# Mutating an antibody Fv against a Strongyloidea PAN domain protein

The target is a PAN domain protein from Strongyloidea, possibly just one domain of it.

Target sequence: MGGEYSACIAPSYFVTASVPILQSYQFVSIFNQMHYVCGAGMQIYLDNEDCMSTTWGGETGDLLNACRYSFEQKSDKLPDNACFLANTFTSCFEQQFQQGCGLDARDTQFWGCEYARVEVFTRFPQCEVSCVLPYAGGIIG

Starting Fv, numbered sequentially along each chain: VH: EVQLVESGGGLVQPGGSLRLSCAASGFTSISQDFHWVRQAPGKGLEWLGEIMIEVQIADYADSVKGRFTISADTSKNTAYLQMNSLRAEDTAVYYCARSISDFLSTVLAYWGQGTLVTVSS VL: DIQMTQSPSSLSASVGDRVTITCRASQDIYRMLAWYQQKPGKAPKLLIYSSRRLESGVPSRFSGSGSGTDFTLTISSLQPEDFATYYCQQYLDLDRTFGQGTKVEIK

Modelled complex:
Amino acid sequence: MGGEYSACIAPSYFVTASVPILQSYQFVSIFNQMHYVCGAGMQIYLDNEDCMSTTWGGETGDLLNACRYSFEQKSDKLPDNACFLANTFTSCFEQQFQQGCGLDARDTQFWGCEYARVEVFTRFPQCEVSCVLPYAGGIIG
Amino acid sequence: EVQLVESGGGLVQPGGSLRLSCAASGFTSISQDFHWVRQAPGKGLEWLGEIMIEVQIADYADSVKGRFTISADTSKNTAYLQMNSLRAEDTAVYYCARSISDFLSTVLAYWGQGTLVTVSS
Amino acid sequence: DIQMTQSPSSLSASVGDRVTITCRASQDIYRMLAWYQQKPGKAPKLLIYSSRRLESGVPSRFSGSGSGTDFTLTISSLQPEDFATYYCQQYLDLDRTFGQGTKVEIK
């Protein structure tokens, strides 16, 4: 039983953690991220539930919050560079799941990148951001 | 060994202009940002701005926005601080610094020796 | 802008004393805080980043703690070479503001 199943049943679970004001893009972003978590990303999360759940808290959780804050501040101030900043933002998330789950859990790194990429796509759909697949030529499993 | 060497400091009259240079050597990545930080005599540190060298985009502290311009020449691994409309309160030691190249790692790990700028009649 | 307030502005201590310097941010900066040491006539030197991570070559008597808005730099046993001014700096946003500094004087 993973505590992350409650997020798929109650989508607002992630929203209440750190977003005091809902703007149309931020609200849509959270919804689209939940769609990934409860869909294509679900198996990766279930396979790595303990380390991924831990990654949202403590030092790595603080750094994930800093990744988002920095991206939002920089992209607002430097909108012509949003796509460069978006690629750095997705790498930032990838690195935190690497820290939380280890170098060998490459699927968690892909998951972190993809979770952040969904957020980028909601606000900056013109940006080409890609995440490195954890296993060349196929899906793990 | 990595090094940052500032140059171009000196005495200048109020309203004048001065251009500082920061030559970097020993760095293996061009994606590291250059930062300028100043310290007035007997005072604390003040961040002035940065240039994201890979995209050639500069950002500035409000105190110097519009008067100072930061630029870089990647072929020379050198950053520049163009200071215009100088005032007495711009008198300071000007440091160049470089961050570790990471989106969140704008920690100023590398510093030059500083160059003194004196704005006086 | 994120404002950084250091306390105290100066202190005097003896060799061997435990010294504590605090830094407060005007908003949540998570762990995005660095500490620098500056000796007279020299450039600042990075001591600690990410609130508590020691830079390579920094003696273990230096430690950092805190997250959110309240941060502490501790020198567990003050040495004569630790006579310096210490600055905190937030690096969460683009403005990278510094605290006003804390001067540590040895009696």
């Amino acid at each position: 039983m993973g505590g992350e199943y409650s997020a798929c049943i109650a989508p607002s679970y992630f929203v209440t953690a750190s977003v005091p004001i809902l703007q149309s893009y931020q609200f849509v972003s959270i919804f689209n991220q939940m769609h990934y978590v409860c869909g294509a990303g679900m198996q990766i999360y279930l396979d790595n539930e303990d380390c991924m759940s831990t990654t949202w808290g403590g030092e790595t959780g603080d750094l994930l919050n800093a990744c988002r804050y920095s991206f939002e501040q920089k992209s607002d101030k430097l909108p012509d560079n949003a796509c460069f900043l978006a690629n750095t933002f997705t790498s930032c998330f990838e690195q935190q799941f690497q820290q939380g789950c280890g170098l060998d859990a490459r699927d968690t790194q892909f998951w972190g990148c993809e979770y952040a990429r969904v957020e980028v796509f909601t606000r900056f759909p013109q940006c080409e951001v890609s995440c490195v697949l954890p296993y060349a030529g196929g899906i793990i499993g | 060994e990595v090094q940052l060497v500032e140059s171009g400091g000196g005495l200048v009259q109020p309203g004048g202009s001065l251009r500082l240079s920061c030559a970097a050597s020993g760095f293996t990545s061009i994606s590291q940002d250059f930062h300028w930080v100043r310290q007035a005599p007997g005072k604390g540190l003040e961040w002035l701005g940065e240039i994201m060298i890979e995209v050639q985009i500069a950002d500035y502290a409000d105190s110097v926005k519009g008067r100072f311009t930061i630029s870089a020449d990647t072929s020379k691994n050198t950053a520049y601080l163009q200071m215009n409309s100088l005032r007495a309160e711009d008198t300071a030691v000007y440091y160049c610094a470089r961050s570790i190249s990471d989106f969140l790692s704008t920690v100023l790990a590398y510093w030059g020796q500083g160059t003194l700028v004196t704005v006086s009649s | 802008d994120i404002q950084m307030t250091q306390s105290p502005s100066s202190l005097s201590a003896s060799v061997g004393d435990r010294v504590t310097i605090t830094c407060r941010a005007s908003q949540d900066i998570y762990r995005m805080l660095a500490w620098y040491q500056q000796k007279p006539g020299k450039a600042p030197k990075l001591l600690i980043y990410s609130s508590r991570r020691l830079e390579s070559g920094v003696p273990s008597r230096f430690s950092g703690s805190g997250s959110g808005t309240d941060f502490t730099l501790t020198i567990s046993s003050l040495q004569p070479e630790d006579f310096a001014t210490y600055y905190c700096q937030q690096y969460l946003d683009l403005d990278r503001t510094f605290g006003q500094g804390t001067k540590v004087e040895i009696k």

All structures and outcomes here are a model's predictions, untested by experiment.

## VH D102S / VL Y30L

Q: VH Asp102 in CDR-H3 has no steady contact, while VL Tyr30 in CDR-L1 lies against target Asp62 and Asn65. What do serine and leucine change?

A: The variant is about level by the score, so the starting Fv remains the working design. VH Ser102 grazes target Gln95. VL Leu30 keeps both contacts and adds target Ala66, suggesting that an aromatic ring is dispensable here.

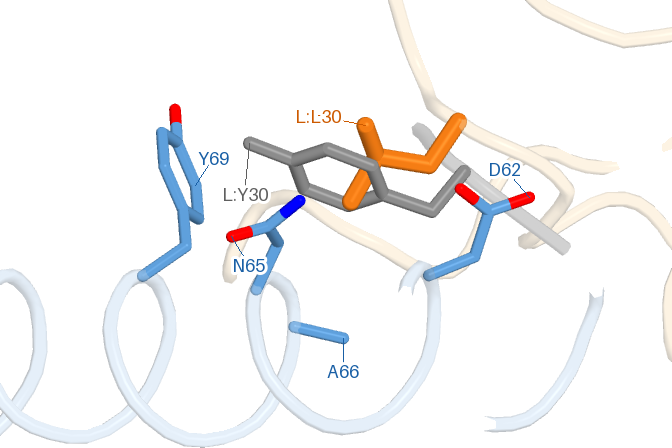
VL Y30L, old side chain gray and new orange, with target Asp62, Asn65, Ala66 and Tyr69 in blue. These views use one predicted model apiece and draw its polar contacts as dashes; the description keeps to bonds found in a majority of the models.

## VH F103P / VL L94T

Q: VH Phe103 in CDR-H3 hardly reaches target Thr88, and VL Leu94 in CDR-L3 rests on target Lys74 and Lys77. How do proline and threonine compare?

A: This variant is more likely to bind, by the model, and becomes the working design. VH Pro103 fits against target Cys92 and Gln95, while VL Thr94 still touches target Lys74 and hydrogen-bonds to Lys77. A stiffer loop, the new bond or both may help.

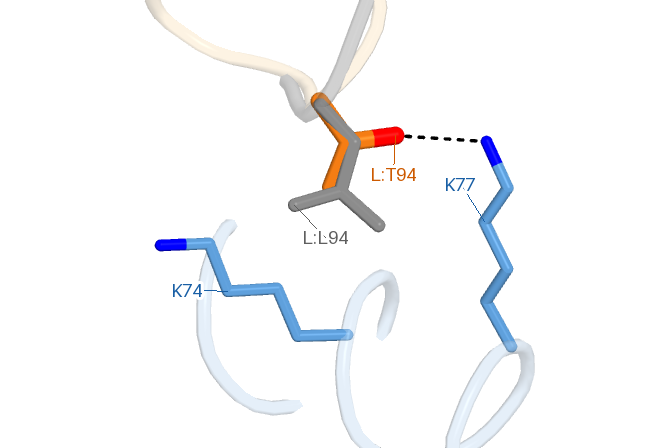
VL L94T with target Lys74 and Lys77.

## VH D59E/P103D

Q: VH Asp59 in CDR-H2 forms a salt bridge with target Lys77, and VH Pro103 meets target Cys92 and Gln95. What if they become glutamate and aspartate?

A: The result is inferior by the score and is dropped. VH Glu59 trades the bridge for contact with target Leu78, and VH Asp103 only brushes target Gln95. Either loss could matter, and keeping a charge need not keep its pairing.

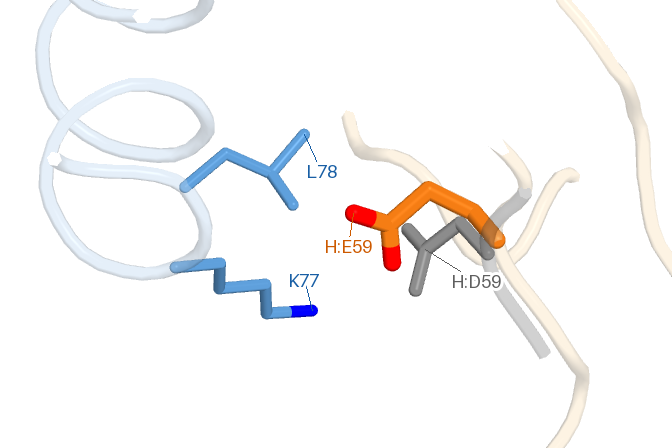
VH D59E with target Lys77 and Leu78.

## VH V55I / VL Y30N

Q: VH Val55 in CDR-H2 touches target Phe84, and VL Tyr30 now covers target Asp62, Asn65 and Ala66. What follows from isoleucine and asparagine?

A: By the model, the variant is less likely to bind, and it is set aside. VH Ile55 adds target Asn81, while VL Asn30 hydrogen-bonds to target Tyr69. The binder shifts, and VL Gln27 loses its own bond to that tyrosine. Uncovering the patch around target Asn65 may be the cost.

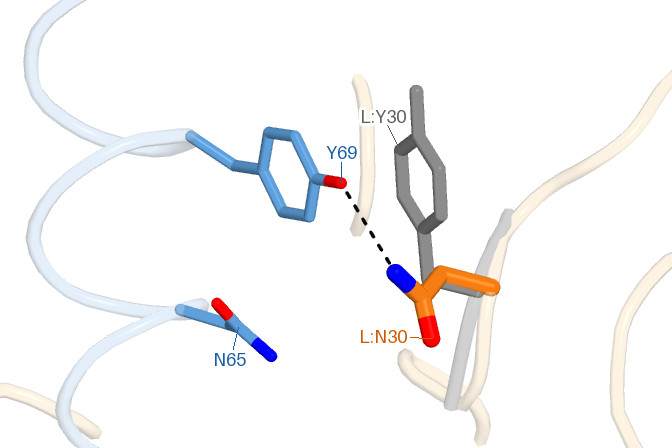
VL Y30N with target Asn65 and Tyr69, the old binder overlaid on the new pose.

## VL Y30N/R31Y

Q: Next to VL Tyr30 and its patch, VL Arg31 touches target Glu59 and forms a salt bridge with Asp62. Suppose they become asparagine and tyrosine?

A: The variant is far inferior by the score and is discarded. VL Asn30 again bonds to target Tyr69, and VL Tyr31 to target Asn65. The binder shifts, losing both the Asp62 bridge and one from VL Arg53 to target Glu59. Poorer charge pairing probably contributes.

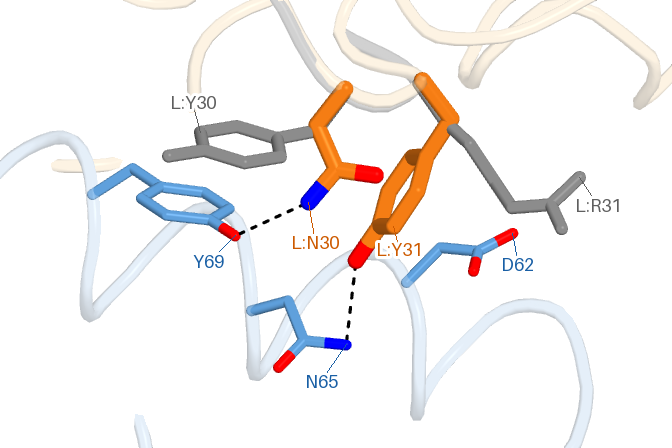
VL Y30N/R31Y with target Asp62, Asn65 and Tyr69, the old binder overlaid on the new pose.

## VL R52Y/T94I

Q: VL Arg52 in CDR-L2 pairs with target Glu59, and VL Thr94 touches target Lys74 and bonds to Lys77. What do tyrosine and isoleucine do?

A: The variant is about as likely to bind, by the model, so the working design stands. VL Tyr52 lies against target Glu59 and hydrogen-bonds to it, while VL Ile94 contacts target Lys74, Lys77 and Leu78. Added packing may offset the lost polar interactions.

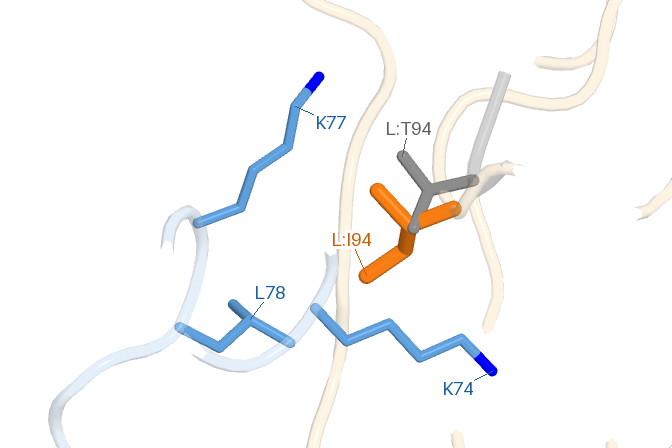
VL T94I with target Lys74, Lys77 and Leu78.

## VH L104K / VL R31W

Q: VH Leu104 in CDR-H3 sits against target Leu63, Cys67 and Cys92, and VL Arg31 bridges to target Asp62. What happens with lysine and tryptophan?

A: By the model, this variant is far less likely to bind, and it is rejected. It cannot be placed reliably on the target, so there are no contacts to interpret. Plausibly, putting a charge on a nonpolar patch and removing a salt bridge both hurt.

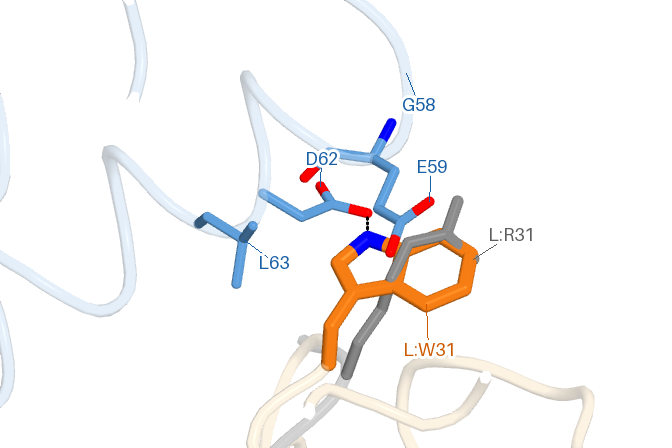
VL R31W with target Gly58, Glu59, Asp62 and Leu63.

## VH V55I/I57E

Q: In CDR-H2, VH Val55 contacts target Phe84 and VH Ile57 contacts target Asn81. How do isoleucine and glutamate fare?

A: Superior by the score, this variant becomes the working design. VH Ile55 spans target Asn81 and Phe84, VH Glu57 meets target Leu78, and VH Glu54 also reaches Phe84. Broader packing across the loop may explain the gain, though neither mutation is tested alone.

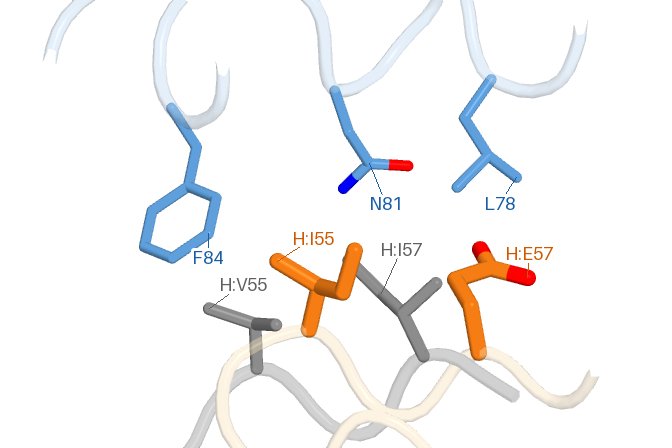
VH V55I/I57E with target Leu78, Asn81 and Phe84.

## VH L104P / VL Y30L

Q: VH Leu104 touches target Leu63, Ala66, Cys67 and Cys92, and VL Tyr30 touches target Asp62, Asn65 and Ala66. What about proline and leucine?

A: By the score it is roughly a tie, and neither mutation is kept. Both new residues retain those contacts, so these sites seem to accept other nonpolar side chains of suitable size.

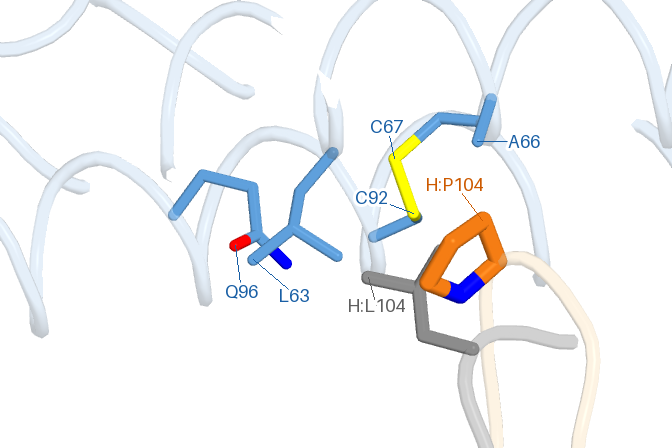
VH L104P with target Leu63, Ala66, Cys67, Cys92 and Gln96.

## VH M52Y / VL D93L

Q: VH Met52 in CDR-H2 leans on target Leu78, while VL Asp93 in CDR-L3 skims target Tyr69 and Gln73. Where do tyrosine and leucine take the design?

A: It is far inferior by the score, and both are dropped. VH Tyr52 still meets target Leu78, and VL Leu93 settles against target Tyr69 and Gln73, but CDR-H3 loses target Thr88 and Ala66. These modest changes do not explain so large a fall.

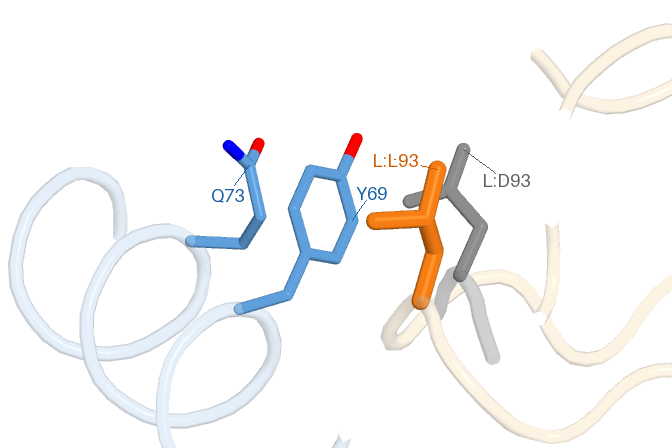
VL D93L with target Tyr69 and Gln73.

## VL Y30L/R53K

Q: VL Tyr30 covers target Asp62, Asn65 and Ala66, and VL Arg53 in CDR-L2 bridges to target Glu59. What comes of leucine and lysine?

A: The variant is about equally likely to bind, by the model, and is not adopted. Leucine covers the same patch and lysine preserves the bridge, which probably accounts for the similarity.

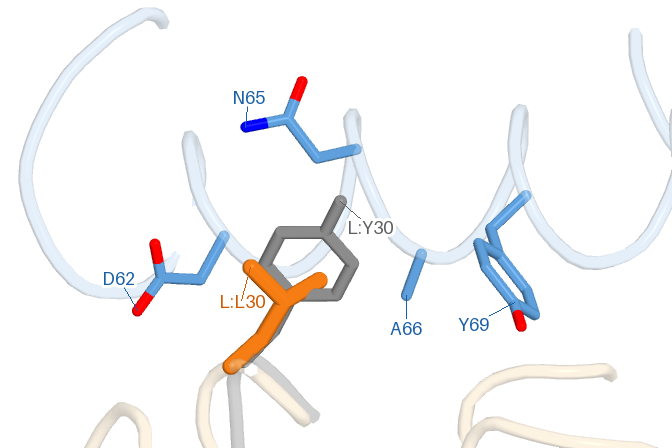
VL Y30L with target Asp62, Asn65, Ala66 and Tyr69.

## VH L104M / VL S50Y

Q: VH Leu104 occupies its nonpolar patch, while VL Ser50 in CDR-L2 scarcely meets target Glu59 and Leu63. What do methionine and tyrosine bring?

A: The variant is inferior by the score and is left behind. VL Tyr50 presses against both target residues and bonds to the Glu59 backbone. However, VH Met104 misses target Ala66, and VH Pro103 loses target Thr88. A less snug CDR-H3 may outweigh the additions.

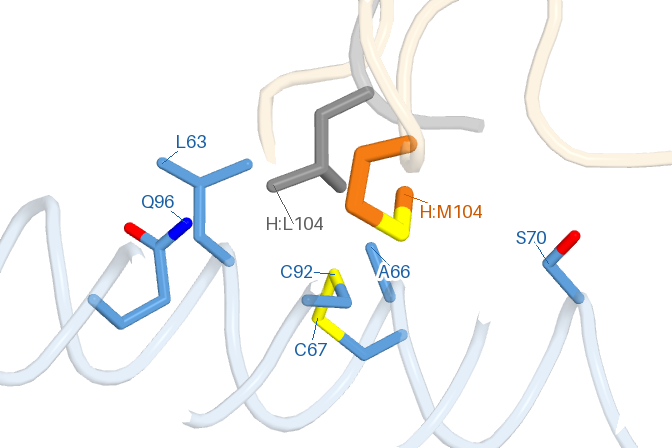
VH L104M with target Leu63, Ala66, Cys67 and Cys92.

## VL R52K/L92V

Q: VL Arg52 bridges to target Glu59, and VL Leu92 in CDR-L3 contacts target Ala66 and Tyr69. How do lysine and valine perform?

A: The variant is less likely to bind, by the model, so the working design stays. VL Lys52 only grazes target Glu59, and VL Val92 keeps target Tyr69 but loses Ala66. Both may be too short.

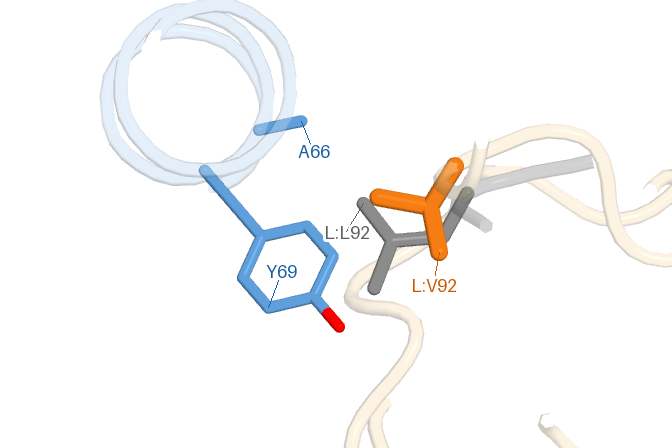
VL L92V with target Ala66 and Tyr69.

## VL R31N/T94Q

Q: VL Arg31 pairs with target Asp62, and VL Thr94 bonds to target Lys77. What if both become amides, asparagine and glutamine?

A: By the score this is inferior, and neither is retained. VL Asn31 touches target Asp62 without a salt bridge, and VL Gln94 merely brushes target Gln73 and Lys77. A new hydrogen bond from VL Ser67 to target Asp62 apparently fails to compensate.

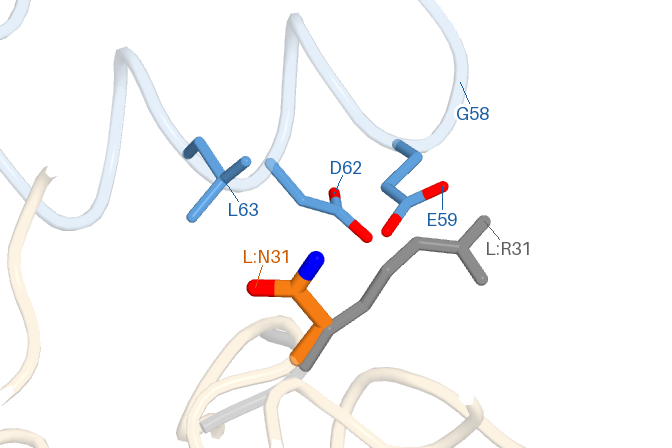
VL R31N with target Gly58, Glu59, Asp62 and Leu63.

## VH E54L/L104F

Q: VH Glu54 in CDR-H2 rests on target Phe84, and VH Leu104 on target Leu63, Ala66, Cys67 and Cys92. What is the effect of leucine and phenylalanine?

A: Far less likely to bind, by the model, the variant is discarded. VH Leu54 keeps target Phe84. VH Phe104 leaves target Leu63 and Ala66 and reaches Ser70, Phe71, Lys74, Thr88 and Phe89. Despite touching more, the ring may be too bulky for the original site, though the lost glutamate could also matter.

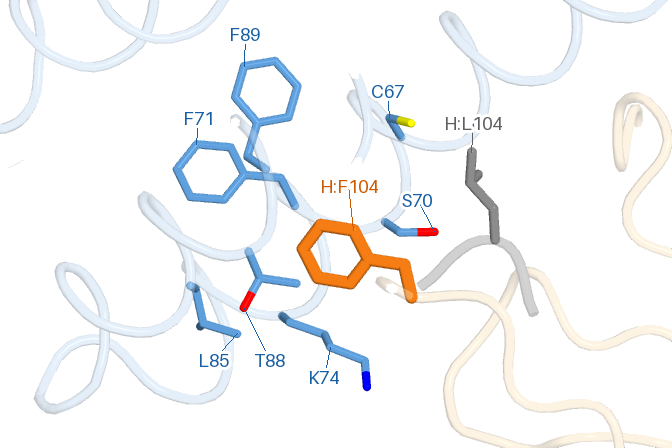
VH L104F with target Cys67, Ser70, Phe71, Lys74, Thr88 and Phe89, the old binder overlaid on the new pose.

## VL Y30T/D93Y

Q: VL Tyr30 spans target Asp62, Asn65 and Ala66, while VL Asp93 lightly touches target Tyr69 and Gln73. What do threonine and tyrosine yield?

A: The variant is inferior by the score and is not kept. VL Thr30 retains only target Asp62, VL Tyr93 just skims target Gln73, and VL Thr94 loses target Lys74. Like asparagine, threonine may be too small or polar to cover the patch.

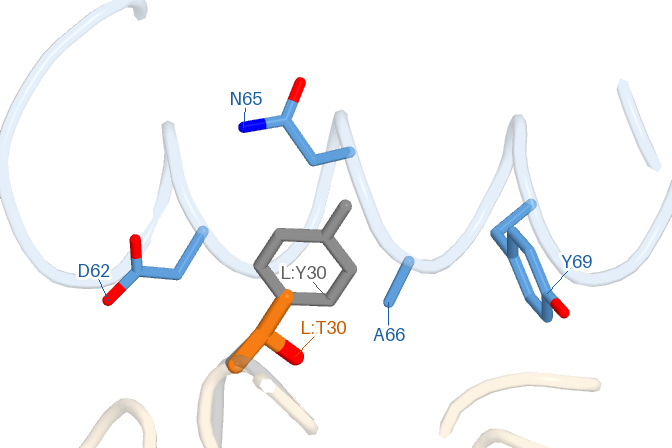
VL Y30T with target Asp62, Asn65, Ala66 and Tyr69.

## VL R53K/D95L

Q: VL Arg53 bridges to target Glu59, and VL Asp95 in CDR-L3 has no lasting target contact. What happens with lysine and leucine?

A: By the model, the variant is more likely to bind, and both mutations are kept. VL Lys53 holds the bridge, while VL Leu95 only grazes target Lys77. Nearby, VL Asp93 gains a hydrogen bond to target Tyr69, VL Thr94 meets target Gln73, and VL Arg96 no longer sits near the like charge of target Lys74. Since VL R53K made little difference alongside Y30L, a rearranged CDR-L3 is plausible, but D95L is never isolated.

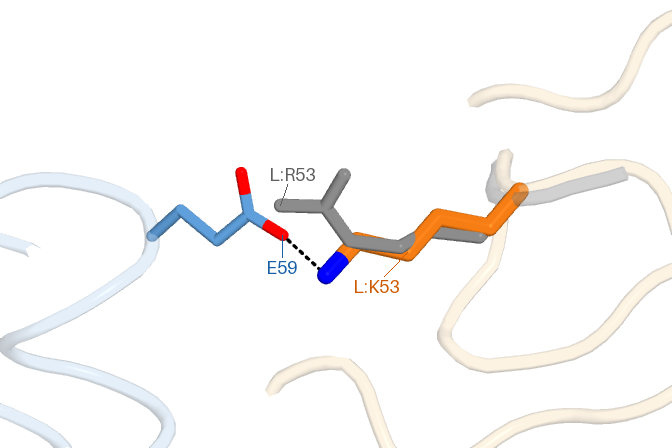
VL R53K with target Glu59.

## VH V55I/I57E/F103P and VL R53K/L94T/D95L together

The best design carries these mutations and is far superior to the start by the score, with a confidently predicted interface.

Final sequence: VH: EVQLVESGGGLVQPGGSLRLSCAASGFTSISQDFHWVRQAPGKGLEWLGEIMIEIQEADYADSVKGRFTISADTSKNTAYLQMNSLRAEDTAVYYCARSISDPLSTVLAYWGQGTLVTVSS VL: DIQMTQSPSSLSASVGDRVTITCRASQDIYRMLAWYQQKPGKAPKLLIYSSRKLESGVPSRFSGSGSGTDFTLTISSLQPEDFATYYCQQYLDTLRTFGQGTKVEIK

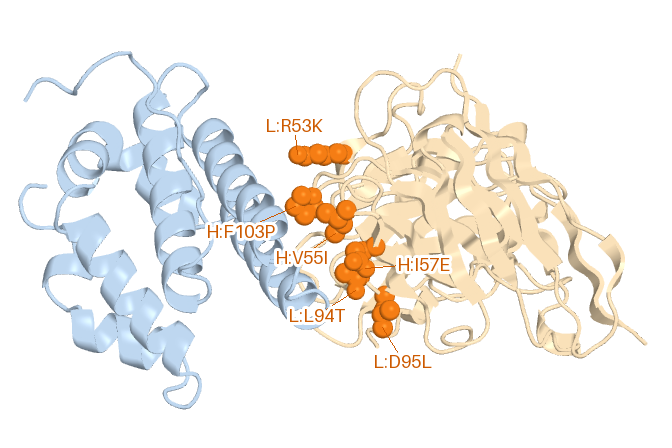
The final complex, target pale blue and binder pale orange, with mutated side chains as orange spheres.

What does this target want? The predictions favor a compact nonpolar residue at VH 104, leucine or proline, against target Leu63, Ala66, Cys67 and Cys92, with VH Pro103 alongside. They favor tyrosine or leucine at VL 30, leucine at VL 92, and CDR-H2 packing across target Leu78, Asn81 and Phe84, as VH Ile55 and Glu57 provide.

Facing acidic target Glu59 and Asp62, they favor arginine at VL 31, arginine or tyrosine at VL 52, and arginine or lysine at VL 53. Target Lys77 suits aspartate at VH 59 and threonine or isoleucine at VL 94, while VL Asp93 hydrogen-bonds to target Tyr69 and Gln73.

Because mutations come in pairs, the warnings are tentative. The predictions disfavor charge or extra bulk at VH 104, small polar residues at VL 30, VH M52Y combined with VL D93L, and giving up salt bridges without a good replacement.